# Varying a minibinder against an integrase

The target is an integrase from Acidisarcina polymorpha, possibly a single domain of it.

Target sequence: MDEMVTKGYAEPVKASFASLLPHYLKHQKPRLRQRSYERTSGIVENQLRPFFGSMPMASIRRAEIQEYVTERAGQISAGGVTKELNVLKHLLGLALNGN

Starting minibinder sequence: SDAADEALDEIEEGFGANIRFFQKLAKNDPKLYQKLYEIELDRFDDDDDDDDDDGDDEFFRLLAEYDPEAARKAKIFEKAFDRLAKAVERRDKS

All structures and binding outcomes here are computed predictions, not measurements.

## Helix 1 and its neighbours

Q: Binder F15, in helix 1, packs on target L92, A95 and L96. Binder L41, in helix 2, touches target H27, L94 and Q28. Is F15N/L41Y predicted to be enhancing, neutral or detrimental?

A: Neutral, so the starting design remains the baseline. Binder N15 only grazes target M57 and I60, while Y41 keeps the packing on target H27 and L94. Both mutations may be tolerated, or their effects may cancel.

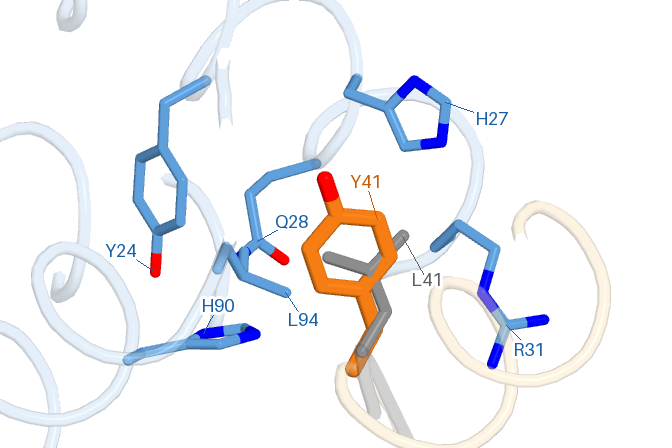
L41Y near target H27 and L94, with the old binder laid onto the new pose, the old side chain gray, the new one orange and target residues blue. Only one of the repeated predictions is pictured each time, with dashes for its possible hydrogen bonds; the discussion ignores those that don't recur across predictions.

Q: In helix 1, binder L8 rests on target R62, I65 and Q66, and binder E12 on target R61 and R62. In helix 4, binder V88 touches target A78 and V81. How does L8R/E12H/V88I alter the predicted interaction?

A: It is diminished, and no reliable pose emerges. Adding arginine and removing an acid beside target arginines may be unfavourable, though no mutation is isolated.

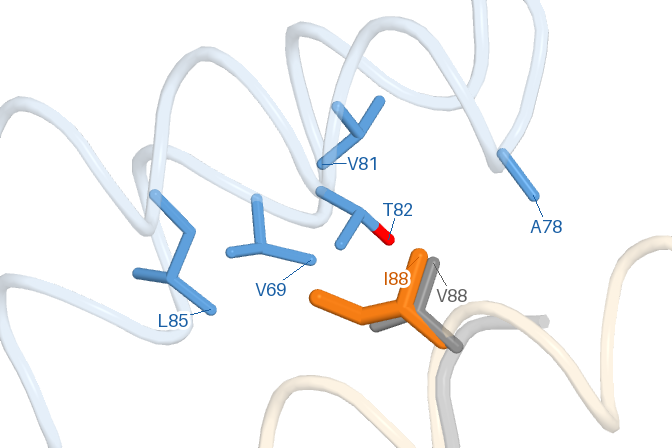
V88I near target V69, A78 and V81.

Q: Binder I19, in helix 1, only brushes target L96. What is the expected binding consequence of I19E?

A: Enhanced binding, and I19E joins the baseline. Binder E19 now packs on target L96, though some contacts elsewhere disappear. An acid may suit the neighbourhood of target R61, but no salt bridge forms in this model.

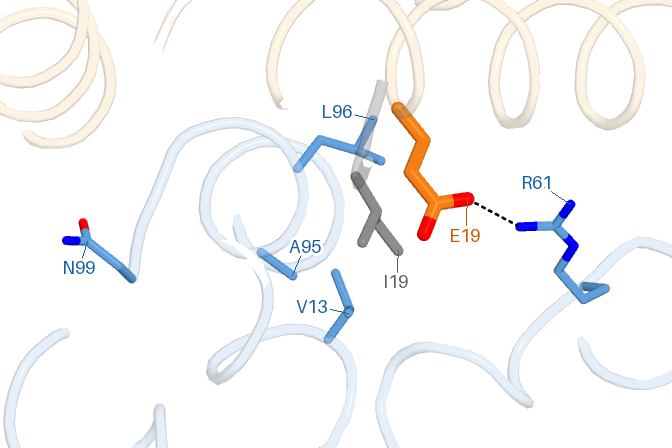
I19E near target V13, R61 and L96.

Q: Binder F15 now lies against target R61 and L96. Is F15A predicted to make the binder stick better?

A: Yes, it improves predicted binding and is carried forward. Binder A15 hardly reaches target L96, but binder Y33 and F44 gain hydrogen bonds to target N99 and R31, respectively. Removing the ring may let the binder settle better, consistent with its apparent dispensability in F15N/L41Y.

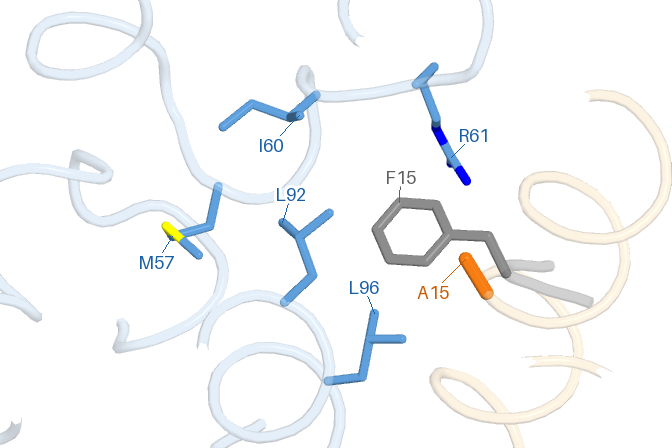
F15A near target R61, L92 and L96.

## Helix 2 and the surrounding contacts

Q: Binder L41 packs on target H27 and L94, and its backbone hydrogen-bonds to target Q28. How would you classify the predicted effect of L41A?

A: Strongly detrimental, with no dependable pose. Alanine probably leaves a gap that leucine fills, as tyrosine apparently can too.

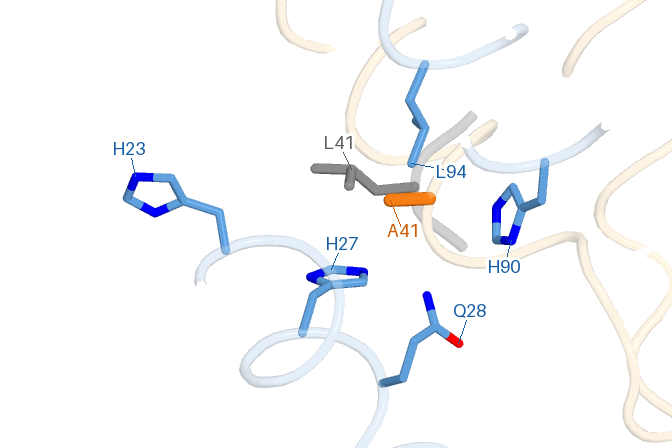
L41A near target H27, Q28 and L94.

Q: Binder E40, in helix 2, touches target L94 and makes a backbone hydrogen bond to target H90. Binder D49, in the loop, grazes target N86, and binder F77, in helix 4, covers target L96. What does E40D/D49L/F77I do to the modelled interaction?

A: It is greatly diminished, and the binder's placement becomes uncertain. Shorter side chains at 40 and 77 may fail to reach the target leucines, but the three effects cannot be separated.

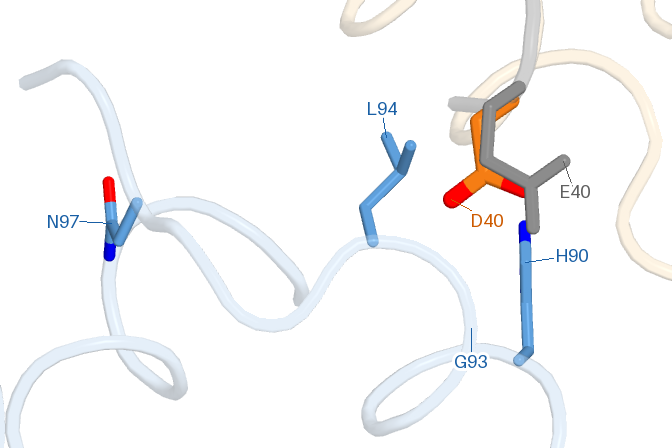
E40D near target H90, G93 and L94.

Q: Binder L8 sits on target R62, I65 and Q66, and binder E40 meets target H90 and L94. Summarise the predicted consequence of L8A/E40Y.

A: Sharply reduced binding, without a trustworthy pose. Alanine may give up useful packing, tyrosine may crowd the helix bearing target G93, or both.

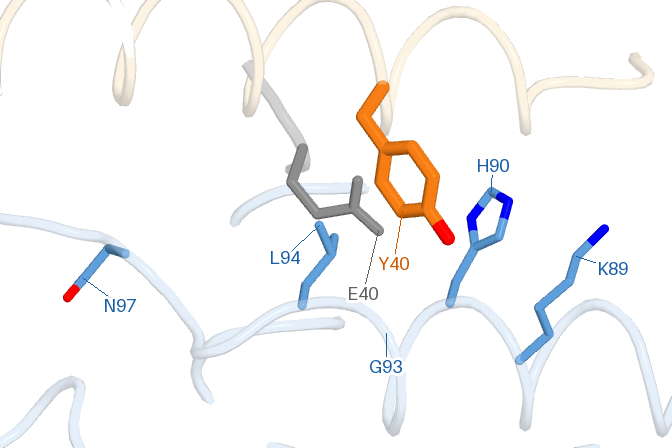
E40Y near target H90, G93 and L94.

Q: Binder E40 again contacts target H90 and L94. Binder D47, in the loop, just reaches target R33, and binder D92, in helix 4, skims target S77 and A78. Would you expect E40M/D47E/D92E to bind better?

A: Yes, predicted binding improves, and all three enter the baseline. Binder M40 adds packing on target G93, and binder E47 forms a salt bridge with target R33. Binder E92 packs on target S77 and A78, hydrogen-bonding to the latter's backbone. Binder E19 also pairs with target R61. Flexible, nonpolar methionine and longer acids plausibly fit better, though the credit is shared.

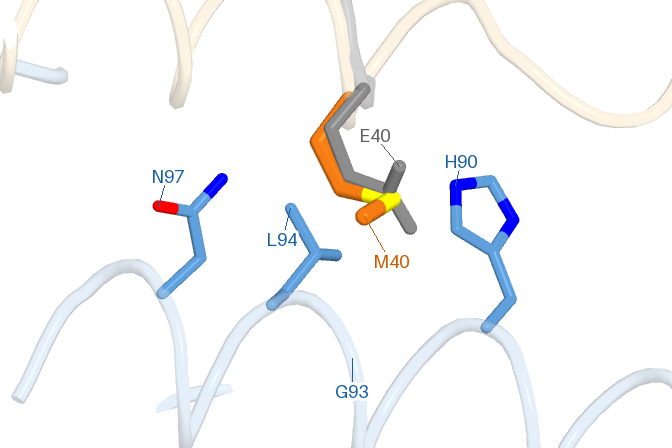
E40M near target H90, G93 and L94.

Q: Binder Y37, in helix 2, leans on target L94. Classify the computed effect of Y37M on affinity.

A: Strongly detrimental, and no convincing pose remains. The broad, rigid ring may supply packing that a flexible methionine cannot.

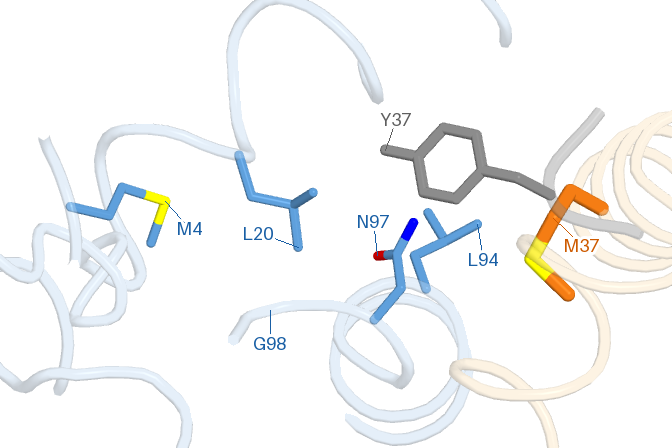
Y37M near target L20, L94 and N97.

Q: Binder E19 forms a salt bridge with target R61. Binder F44, in the loop, packs on target K89 and H90, its backbone bonding to target R31. State how E19R/F44L alters the predicted interaction.

A: It is much diminished. Binder R19 loses the bridge and only brushes target A58 and L96. Binder L44 packs on target R31 instead of K89 and H90, and binder D46 loses target R33 and S36. Charge reversal and loss of the ring could both contribute.

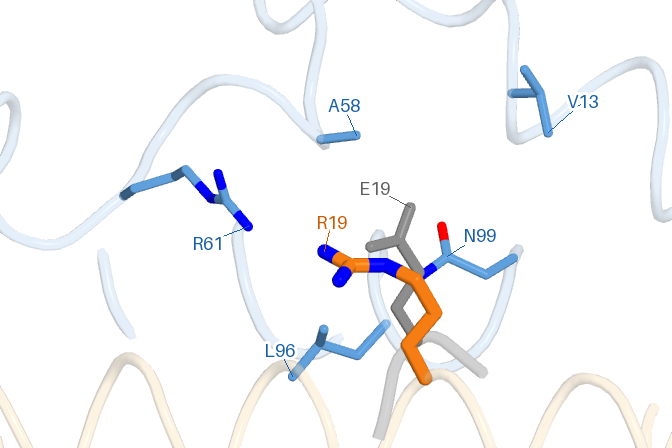
E19R near target A58, R61 and L96.

Q: In the current baseline, binder L41 packs on target H27 and L94, with backbone hydrogen bonds to target Q28 and R31. What is the expected consequence of L41A in this setting?

A: Greatly reduced binding, again with no reliable pose. The intervening mutations do not seem to lessen the need for bulk here.

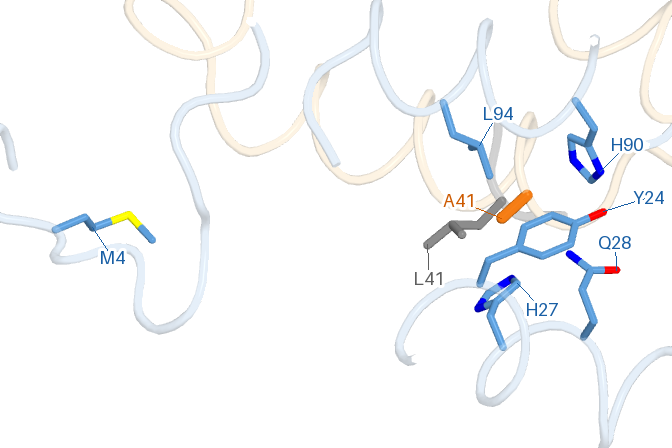
L41A near target Y24, H27 and L94.

## Helix 4, helix 1 and the loop

Q: Binder A85, in helix 4, sits against target T82. Does A85K help the binder stick, according to the prediction?

A: No, it makes predicted binding much worse. Binder K85 adds contacts with target L85 and N86, including a hydrogen bond to N86, but brings its charge close to target K89. Repulsion and crowding probably outweigh the gains.

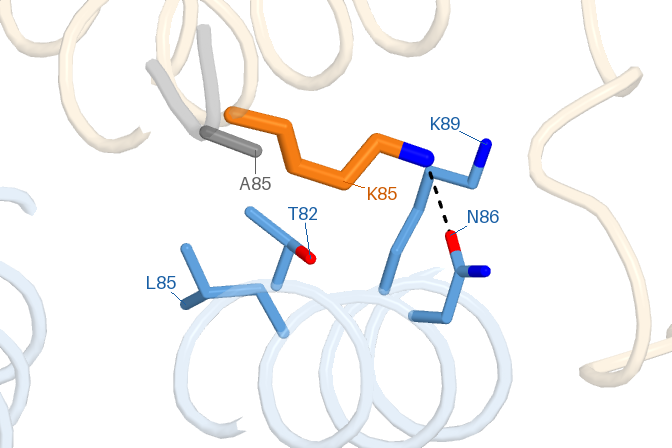
A85K near target T82, N86 and K89.

Q: Binder D9, in helix 1, makes a salt bridge with target R62. Is D9M expected to be enhancing, neutral or detrimental?

A: Detrimental. Binder M9 scarcely touches target R62, and the salt bridges from binder D5 and E19 also vanish, although binder E12 gains one to target R62. This basic patch appears to prefer an acid at position 9.

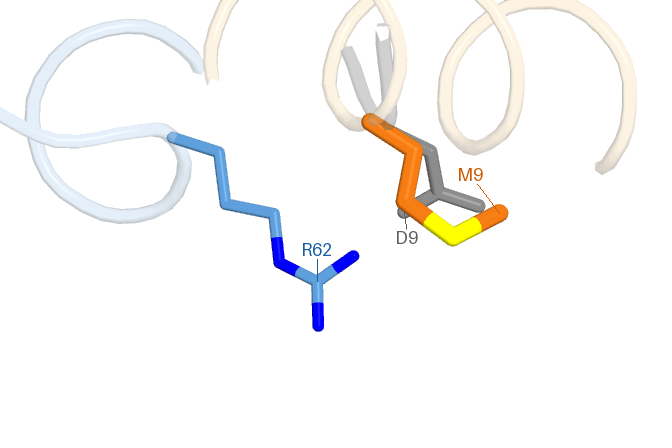
D9M beside target R62.

Q: Binder D46, in the loop, touches target R33 and S36 and forms a salt bridge with R33. Binder V88 packs on target V81. How does D46P/V88L change the modelled interaction?

A: It is enhanced, and both mutations are carried forward. Binder P46 trades the polar contacts for packing on target L32, while binder L88 reaches target V69 as well as V81. Proline may steady the loop and leucine may fill the hydrophobic patch better, but neither is tested alone.

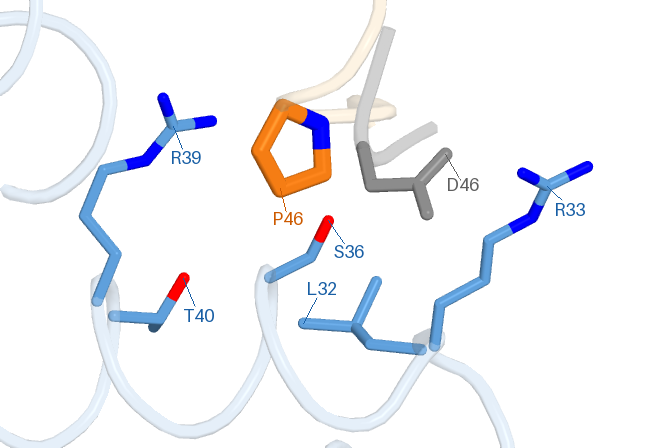
D46P near target L32, R33 and S36.

Q: Binder N18, in helix 1, makes only glancing contact with target L96. Summarise what N18L means for predicted binding.

A: Much reduced binding. Binder L18 does pack on target L96, but binder E12, Y33 and Y37 lose contacts with target R61, G98 and N99, respectively, while others form elsewhere. The leucine may shift the pose, though the contacts do not clearly explain so large a drop.

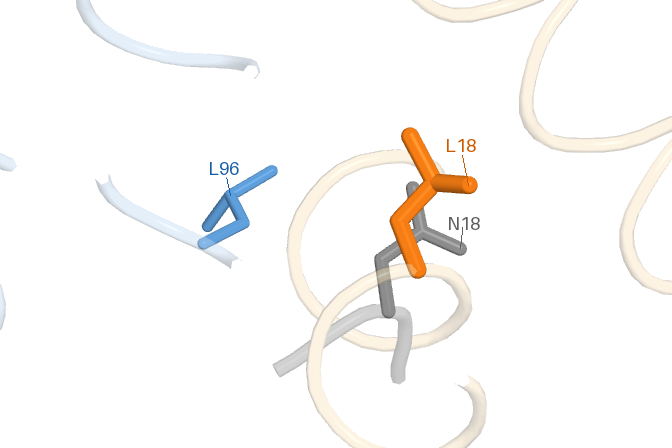
N18L beside target L96.

## Helix 3, the loop and the flanking helices

Q: Binder F59, in helix 3, lightly touches target N97. Would F59L be expected to improve binding?

A: No, predicted binding is worse. Binder L59 makes no lasting target contact, and binder Y37, M40 and F81 each lose some packing. The phenylalanine may support the binder's own fold.

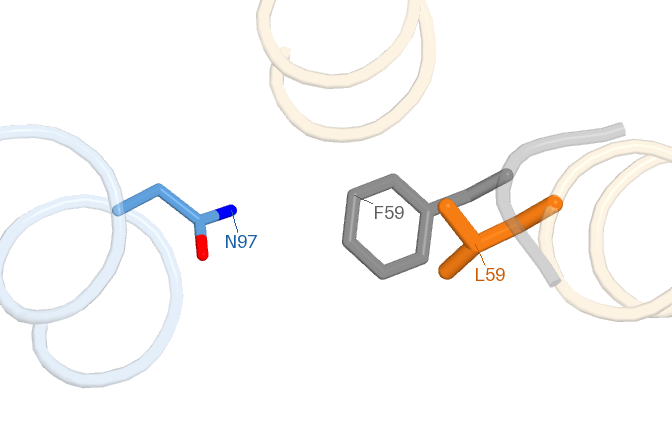
F59L near target N97.

Q: Binder D48, in the loop, has no persistent contact with the target. Classify the predicted effect of D48G.

A: Detrimental. Binder G48 makes no lasting contact either, but the contacts of binder L41, D42 and F44 rearrange. Glycine may loosen the loop, or the lost negative charge may matter near the target's arginines.

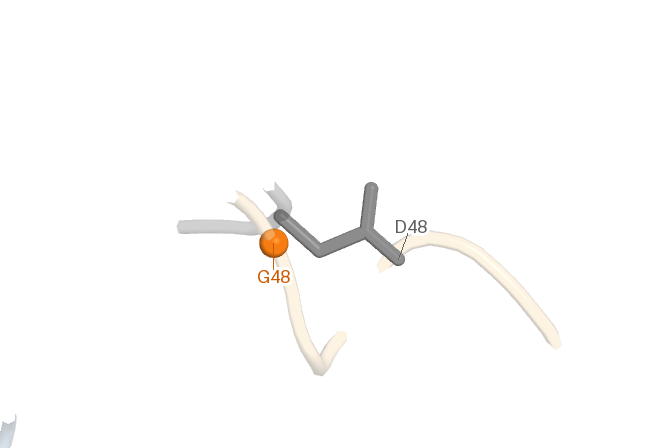
D48G, with no target residue close enough to be drawn.

Q: In helix 4, binder A85 touches target T82 and binder E89 touches target A78. State how A85K/E89K alters the computed interaction.

A: It is diminished. Both lysines pack on target T82. Binder K85 again hydrogen-bonds to target N86 and approaches target K89, so repulsion remains a likely cause. The baseline has changed since A85K alone, so the smaller loss cannot be credited to E89K.

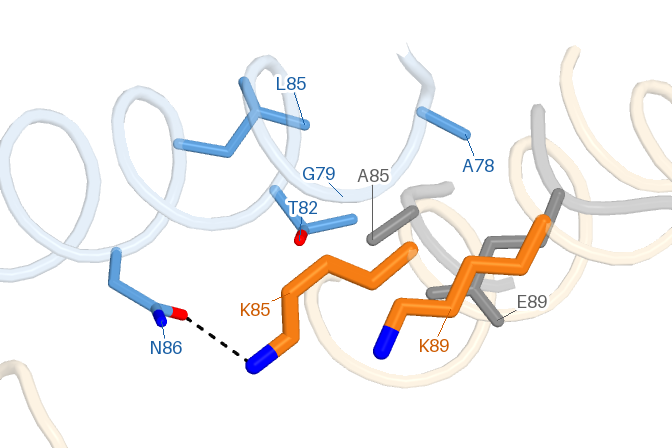
A85K/E89K near target A78, T82 and N86.

Q: Binder E12 packs on target R61 and R62, binder F44 on target K89 and H90, and binder P46 on target L32. What is the predicted consequence of E12Q/F44Y/P46I?

A: Strongly reduced binding. Binder Q12 loses target R61, binder Y44 loses target K89, and binder I46 moves to target S36, R39 and K83. The loop appears to rearrange and helix 1 loses an acid, but no single cause is isolated.

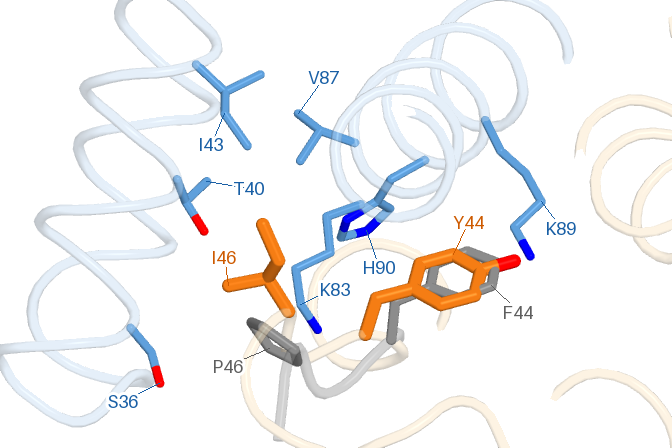
F44Y/P46I near target S36, K83 and H90.

## What this target wants

The best design carries F15A/I19E/E40M/D46P/D47E/V88L/D92E. It is predicted to bind far better than the start, with a confidently modelled interface.

Final sequence: SDAADEALDEIEEGAGANERFFQKLAKNDPKLYQKLYEIMLDRFDPEDDDDDDDGDDEFFRLLAEYDPEAARKAKIFEKAFDRLAKALERREKS

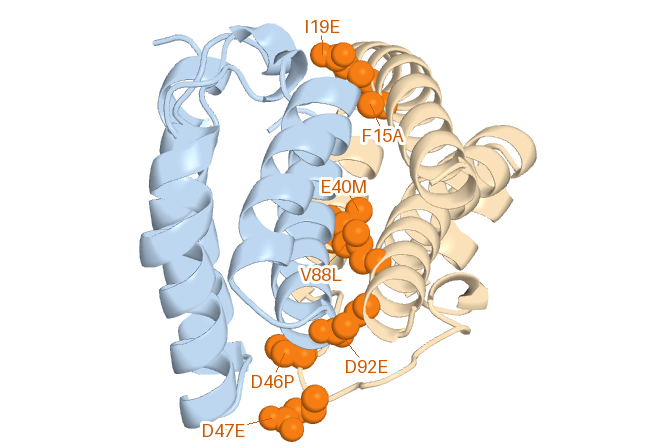
The whole final complex, with the target pale blue, the binder pale orange and side chains that differ from the start as orange spheres.

On helix 1, the predictions favour acids facing target R61 and R62: binder D9 and E19 have the most direct support, with D5 and E12 alongside. Binder L8 provides packing, while position 15 does better with alanine than phenylalanine.

On helix 2, they favour substantial side chains around target L94: tyrosine at binder 37, leucine or possibly tyrosine at 41, and probably methionine at 40. The favoured loop keeps binder F44 against target K89 and H90, with P46 on target L32, followed by E47 and D48.

On helix 4, binder F77, F81, L84 and L88 cover hydrophobic target residues, binder D82 pairs with target K89, and binder E92 meets target A78. This support comes from modelled contacts and combined mutations rather than single changes.

The predictions argue against shrinking binder L41, replacing the rings of Y37 or F59, and putting leucine at 18, glycine at 48 or lysine at 85. More broadly, they disfavour positive charge near the target's basic patches, and show that extra local contacts need not improve the whole interface.